# Mutations at the interface of a minibinder with MsrA 1

The target is peptide methionine sulfoxide reductase MsrA 1, an enzyme that repairs oxidized methionine. Its site combines nonpolar side chains on helices with charged loops.

Target sequence: MELKIGSTEAPMEKATFGAGCFWGVEAAFRKVKGVVSTSVGYMGGHFPNPCYLDVLSRITGHAEVVQIEYDPQLVSYEDLLAVFWDIHDPTTLNRQGPDKGEQYRSVIFFHNEQQAEAAQQSKAKVQVSGRFELDIVTEIKHKSEYYLATEEHQQYFEKQAKR

Starting 86-residue minibinder: RSRMEELKEEVREILRRFMEREGEIDEETLRKMLRELVMIAMQMPEEERSAFKDFLEDQGIDKYHDMSKEELRELIRKVARFLLKQ

The predicted pose of the binder on its target:
Amino acid sequence: MELKIGSTEAPMEKATFGAGCFWGVEAAFRKVKGVVSTSVGYMGGHFPNPCYLDVLSRITGHAEVVQIEYDPQLVSYEDLLAVFWDIHDPTTLNRQGPDKGEQYRSVIFFHNEQQAEAAQQSKAKVQVSGRFELDIVTEIKHKSEYYLATEEHQQYFEKQAKR
Amino acid sequence: RSRMEELKEEVREILRRFMEREGEIDEETLRKMLRELVMIAMQMPEEERSAFKDFLEDQGIDKYHDMSKEELRELIRKVARFLLKQ
Repeated sequence: MELKIGSTEAPMEKATFGAGCFWGVEAAFRKVKGVVSTSVGYMGGHFPNPCYLDVLSRITGHAEVVQIEYDPQLVSYEDLLAVFWDIHDPTTLNRQGPDKGEQYRSVIFFHNEQQAEAAQQSKAKVQVSGRFELDIVTEIKHKSEYYLATEEHQQYFEKQAKR
Repeated sequence: RSRMEELKEEVREILRRFMEREGEIDEETLRKMLRELVMIAMQMPEEERSAFKDFLEDQGIDKYHDMSKEELRELIRKVARFLLKQ
């Protein structure tokens, strides 16, 4: 069987998560084998074309998010969800630790119905596991327009480590 | 030296560049300097970050896009002073 050049063989998939400050969230996901690329940005609000200071001012409705491109043959969406639950406190509404504001909320932006079902089942499983003492408040919403943060935010900790 | 003192030294470096040519700095560069200061602040410990965000709200940061060059200069001075007091 001949391979097609530029074929649909193993197309990359996308996932989008908010779990607090996107600098650390991006760093965590970039360690996962099968994650091909990442970027950080804003999603879920009503304010168009936000800059970082707009979002920091808590008026936009946007979450800070990491968008992940991954190879589904190397890592599953369920594996990414496991990482998501490991890296933050999903029990605090519109906050992540000391970082207060809607932009730091726990949120899963699903890209398709399979992701929606997986996210809901994963949240239910974590809720009943006893792993967290408080209720899981993570929002599960359909993806919306993704606003890319400026380049100085991308791979922030990796760039700092190289200096 | 502590991580906090390293961050403060970064603030001092930005402030020094700002003070050397304060009246000559164009708007784009002023906005870049402010963004740099904010990014330094967001690396600080949780209590300092929370206080900084409250401070920004008090300065009317929601009107950032409409600030004049002189308003931006004043904000840079206030932000740098706030961060150096931490």

The binder's second helix meets target Trp23, Tyr52, Leu53 and Tyr156. Its third helix faces target Arg58, Pro98 and Asp99, and the following loop reaches target Asp54. All structures and binding changes here are computed, not measured. Each design is built on, and compared with, the best design so far.

## V38A and E46L

Binder Val38 rests against target Tyr52 and Leu53, and binder Glu46 against target Pro98. The pair is predicted to leave binding about the same and is not kept. Leu46 retains the proline contact, while the shorter Ala38 reaches only target Tyr52.

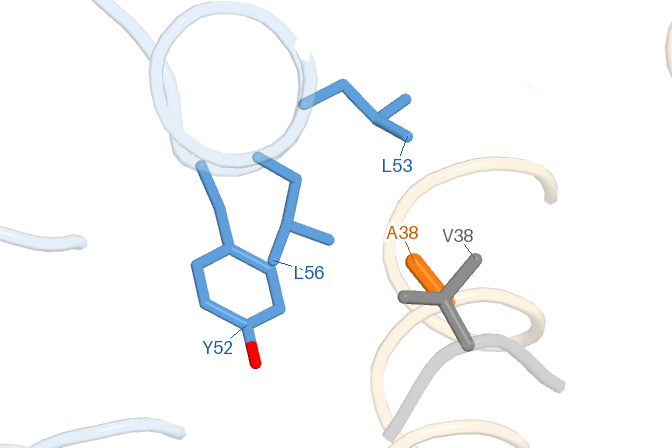
V38A beside target Tyr52, Leu53 and Leu56, with the old side chain gray, the new one orange and target residues blue. Throughout, dashed lines are the polar contacts of just the one model drawn; some don't hold up in repeat predictions, and the text doesn't count them.

## V38A and M39F

V38A now accompanies a mutation of second-helix Met39, which touches target Trp23, Glu152, His153 and Tyr156. Together they are predicted to strengthen binding, and both are kept. Phe39 has the same neighbors, and its ring may suit their largely aromatic surface, though its effect is not isolated. Binder Gln43 replaces Met42 against target Trp23, and binder Arg3 gains a hydrogen bond to target Gln160.

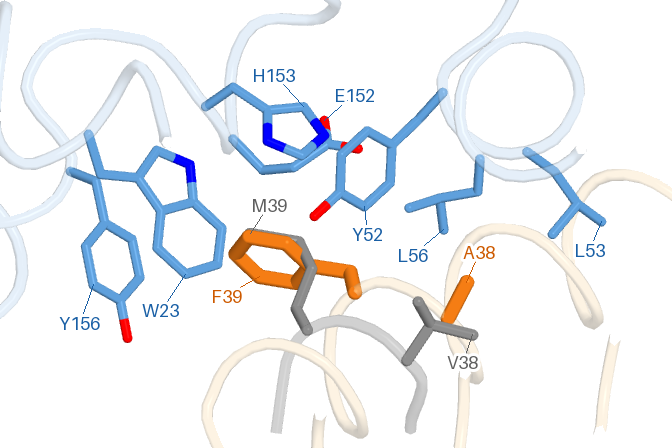
M39F and V38A with target Trp23, Tyr52, His153 and Tyr156.

## R49A and K53A

Arg49 and Lys53, on the binder's third helix, both form salt bridges with target Asp99. Replacing them with alanine is predicted to weaken binding greatly, so both stay. No reliable bound arrangement emerges, plausibly because the target's acidic loop loses its positive partners.

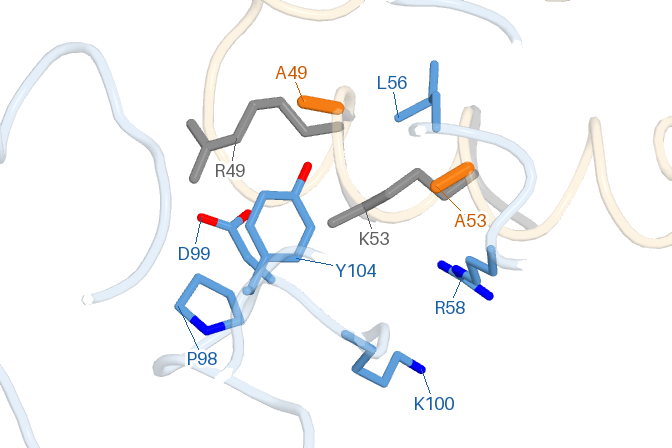
R49A and K53A near target Asp99 and Tyr104.

## F39A and D62E

Binder Phe39 occupies the aromatic patch, while Asp62 in the binder's loop grazes target Ser57 and Ile59. Predicted binding weakens sharply, and the design is dropped. The binder cannot be placed with confidence. Losing the ring seems a likelier cause than lengthening a peripheral acid.

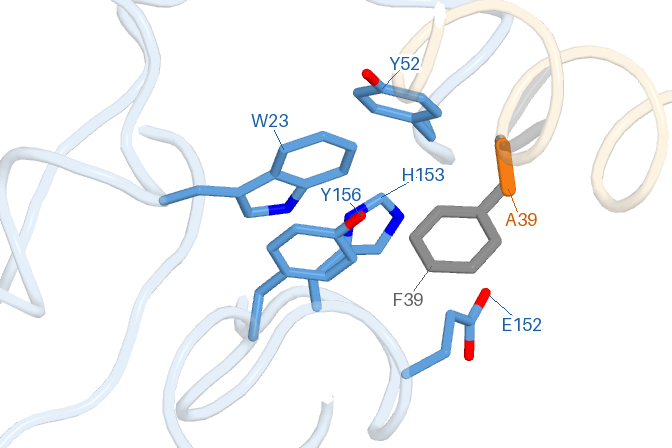
F39A laid onto the earlier design's pose, near target Trp23 and Tyr156.

## F39H and E46A

These mutations replace binder Phe39, beside target Trp23 and Tyr156, and binder Glu46, beside target Pro98. They are predicted to weaken binding severely and are discarded. The modelled complex is unreliable. Histidine may be too polar for the patch, although E46A could contribute.

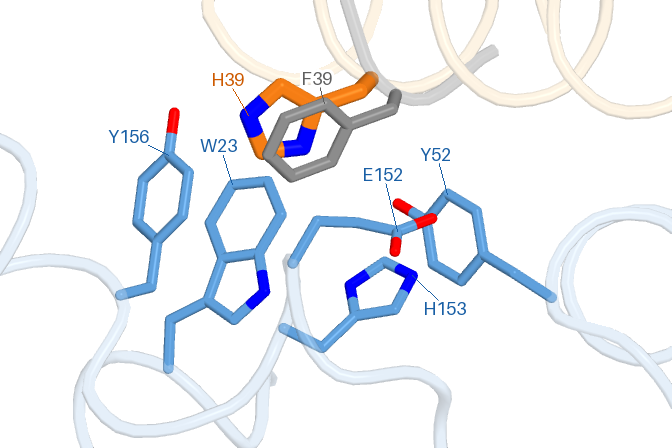
F39H among target Trp23, His153 and Tyr156.

## A38F and D62N

Binder Ala38 touches target Tyr52, and binder Asp62 skims target Ser57 and Ile59. Much weaker binding is predicted, and neither mutation is retained. No dependable pose results, perhaps because phenylalanine cannot fit where alanine and valine do.

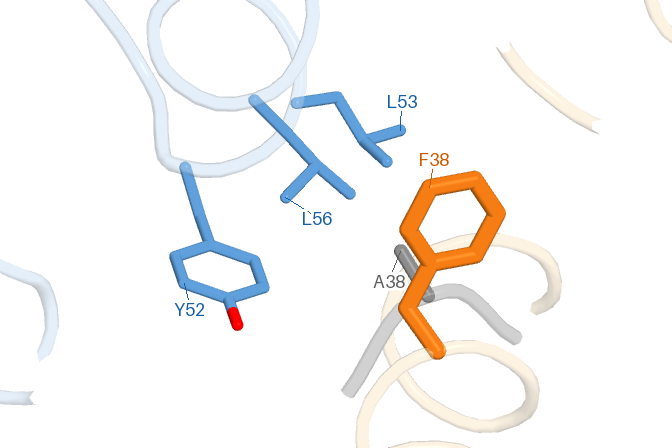
A38F facing target Tyr52, Leu53 and Leu56.

## E57P

Binder Glu57 forms a salt bridge with target Arg58. Proline here is predicted to weaken binding and is rejected. The binder's placement becomes uncertain. Proline removes the charge and, lacking a backbone amide hydrogen, may also distort the third helix.

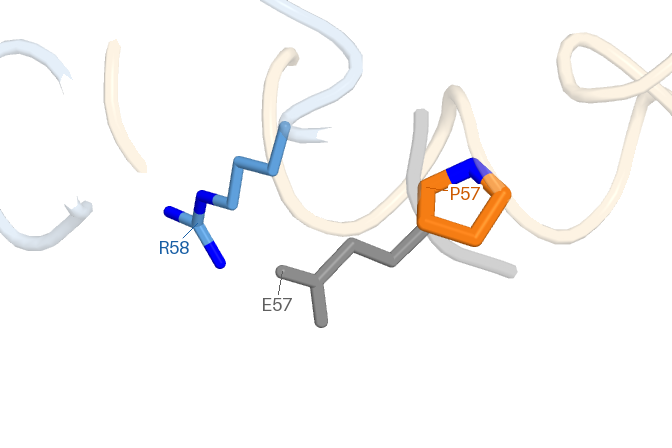
E57P opposite target Arg58.

## F39H and E46L

Histidine again replaces binder Phe39 in the aromatic patch, now with leucine replacing binder Glu46 against target Pro98. The design is predicted to weaken binding greatly and is set aside. It has no trustworthy pose. Since E46L was tolerated earlier, histidine is the probable cause.

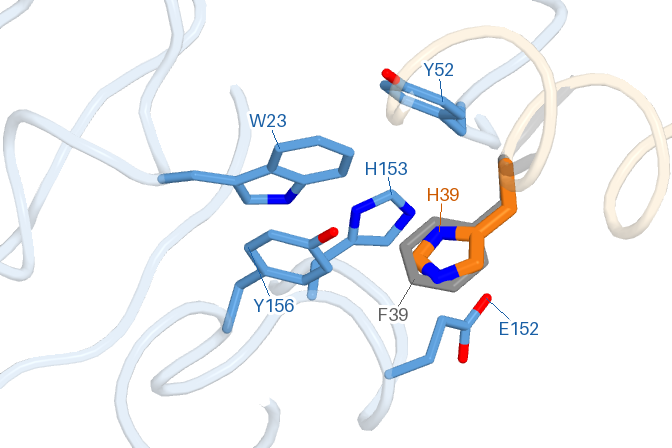
F39H laid onto the earlier design's pose, beside target Trp23, His153 and Tyr156.

## E46Q and E57R

Binder Glu46 lies against target Pro98, and binder Glu57 pairs with target Arg58. Predicted binding hardly changes, and both glutamates stay. Gln46 still touches the proline, while Arg57 brings a like charge near target Arg58. The salt bridge thus appears dispensable, which suggests that E57P acts through the backbone.

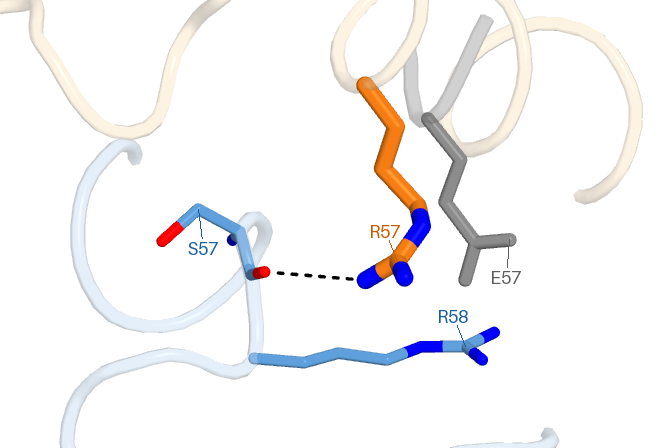
E57R near target Ser57 and Arg58.

## K53R and D62N

Binder Lys53 pairs with target Asp99, while binder Asp62 brushes target Ser57 and Ile59. Binding is expected to remain similar, and the design is not adopted. Arg53 keeps the salt bridge, contacts target Tyr104 and hydrogen-bonds to the backbone of target Pro98, but repulsion from target Arg58 may offset this. Asn62 remains peripheral.

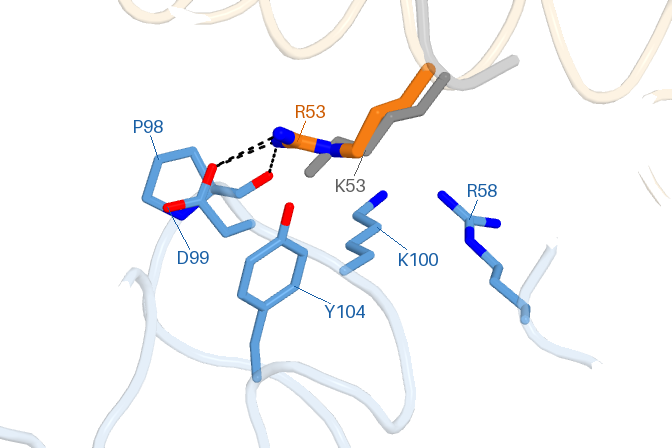
K53R with target Arg58, Pro98, Asp99 and Tyr104.

## V79M

Val79, on the binder's fourth helix, makes no lasting target contact. The mutation has little predicted effect on binding and is not kept. Methionine also stays out of the interface, which probably explains the result.

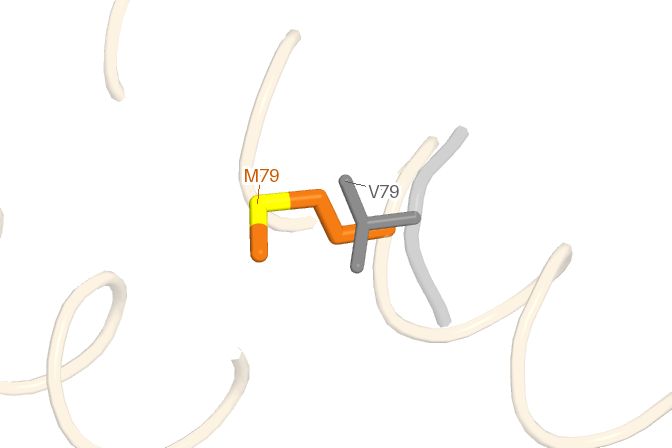
V79M, with no target residue close enough to draw.

## R35N

Arg35, on the binder's second helix, pairs with target Glu152 in the starting design but lies against target Cys51 in the best design so far. Asparagine is predicted to strengthen binding greatly and is carried forward. It keeps the cysteine contact and hydrogen-bonds to the backbone of target Tyr52 and Leu53, while binder Arg3 loses its bond to target Gln160. A short, neutral amide probably fits this stretch of backbone better than a long, charged side chain.

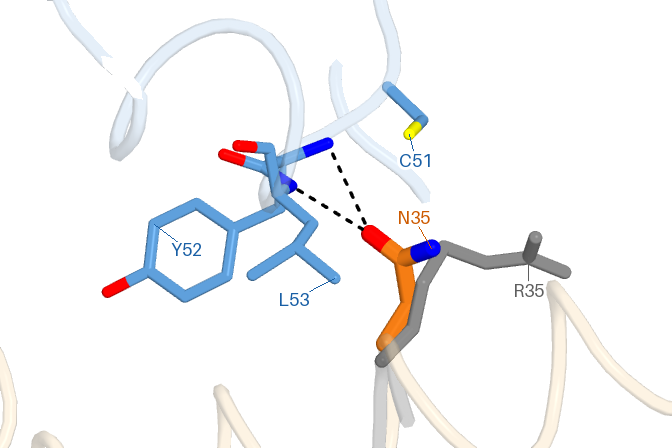
R35N beside target Cys51, Tyr52 and Leu53.

## E46D and K63G

Binder Glu46 touches target Pro98, whereas Lys63 in the binder's loop has no consistent partner. Stronger binding is predicted, and both mutations are kept. Asp46 stays on the proline, and Gly63 lightly meets target Phe47, Asp54 and Ile59. Binder Leu34 and Ala38 now reach target Leu53, and binder Lys53 reaches target Leu56, but Asn35 loses its contacts. Glycine may let the binder settle differently, though the two effects are not separated.

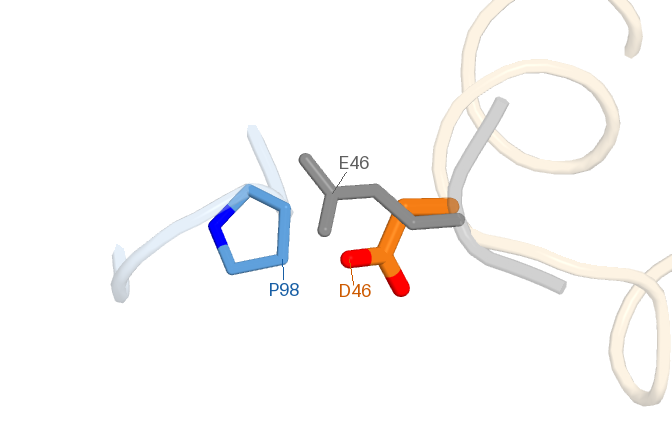
E46D next to target Pro98.

## F39M and Y64F

Binder Phe39 sits in the aromatic patch. Binder Tyr64, in the loop, touches target Cys51, Leu53 and Asp54 and hydrogen-bonds to target Ser57. The mutations leave predicted binding essentially unchanged and are not retained. Met39 covers the same patch plus target Tyr52, while Phe64 loses the serine and cysteine contacts. New links from binder Lys32 to target Glu152 and binder Asn35 to target His153 may compensate. A ring at position 39 appears not to be essential.

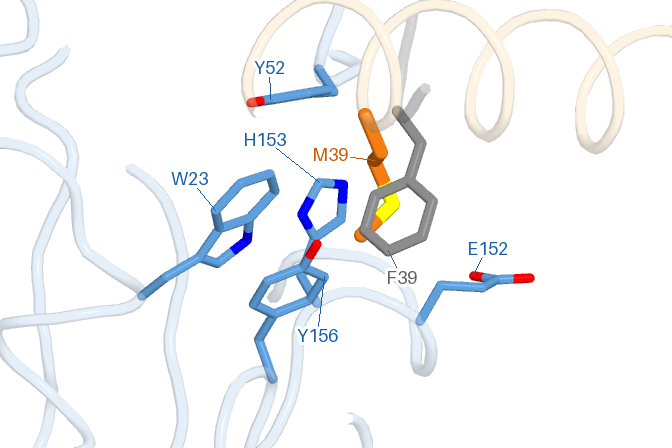
F39M among target Trp23, Tyr52, His153 and Tyr156.

## M42L and D46W

Met42, on the binder's second helix, contacts target Tyr52 and Leu56, and binder Asp46 contacts target Pro98. This pair is predicted to weaken binding greatly and is dropped. Both new residues keep those partners, and binder Tyr64 loses its hydrogen bond to target Ser57. These contacts do not explain so large a loss; leucine's branching or tryptophan's bulk may fit poorly.

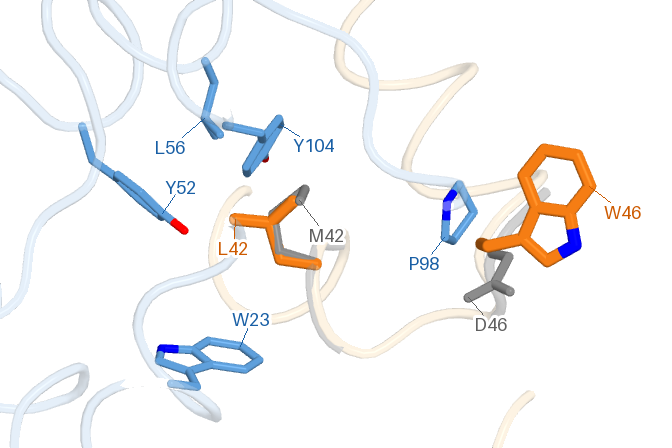
M42L and D46W with target Tyr52, Leu56 and Pro98.

## K53L and Y64V

Binder Lys53 touches target Leu56, hydrogen-bonds to target Tyr104 and pairs with target Asp99, close to the target's positive Arg58. Binder Tyr64 contacts target Cys51, Leu53, Asp54 and Ser57. The mutations are predicted to strengthen binding, and both are kept.

Binder Leu53 gives up the polar bonds but still lies against target Leu56 and Tyr104, possibly benefiting from nonpolar packing without charge repulsion. Val64 loses the serine bond but keeps the other contacts, including its backbone hydrogen bond to target Asp54. Binder Asn35 regains its earlier contacts, and Ala38 leaves target Leu53. Neither mutation can be credited alone.

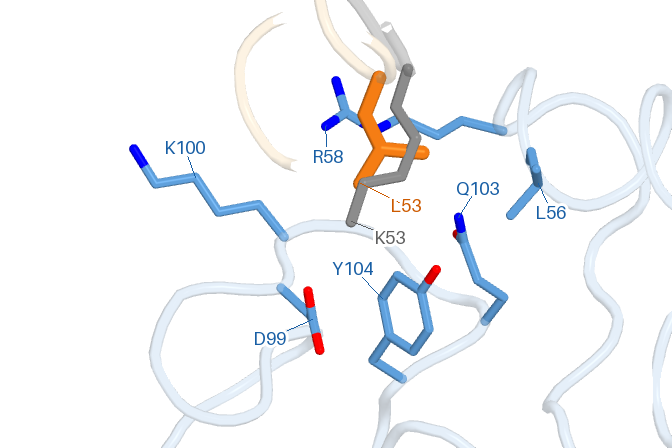
K53L near target Leu56, Arg58, Asp99 and Tyr104.

## Final design and interface preferences

The best design overall carries R35N, V38A, M39F, E46D, K53L, K63G and Y64V. It is predicted to bind far more strongly than the starting design, with a confidently modelled interface.

Final sequence: RSRMEELKEEVREILRRFMEREGEIDEETLRKMLNELAFIAMQMPDEERSAFLDFLEDQGIDGVHDMSKEELRELIRKVARFLLKQ

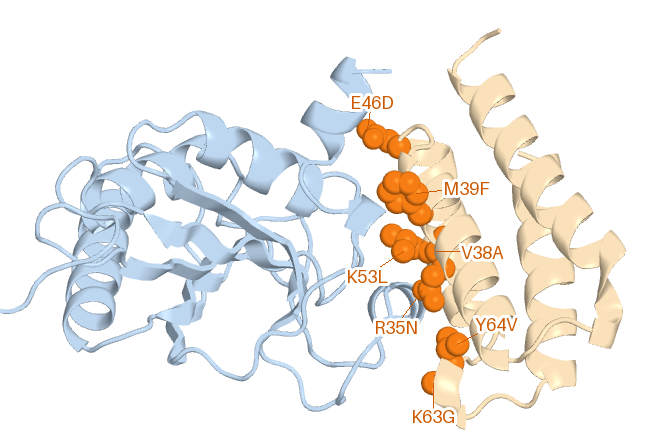
The final complex, with the target pale blue, the binder pale orange and side chains that differ from the start as orange spheres.

On the binder's second helix, the predictions favor a short amide at position 35 facing the backbone of target Tyr52 and Leu53, the only gain traced to a single mutation. They also favor a small residue at 38, phenylalanine or methionine at 39 against target Trp23 and Tyr156, and possibly keeping methionine at 42.

On the third helix, they favor keeping Arg49 opposite target Asp99, with leucine at 53 against target Leu56 and Tyr104 and a modest side chain such as aspartate at 46. Binder Asp54 and Glu57 pair with target Arg58, although the charge at 57 seems optional. In the loop, the favored design has glycine at 63 and valine at 64.

The predictions argue against alanine or histidine at binder position 39, bulk at 38, proline at 57, shortening 49 and 53 together, and combining leucine at 42 with tryptophan at 46. Apart from the proline, these cautions rest on paired mutations.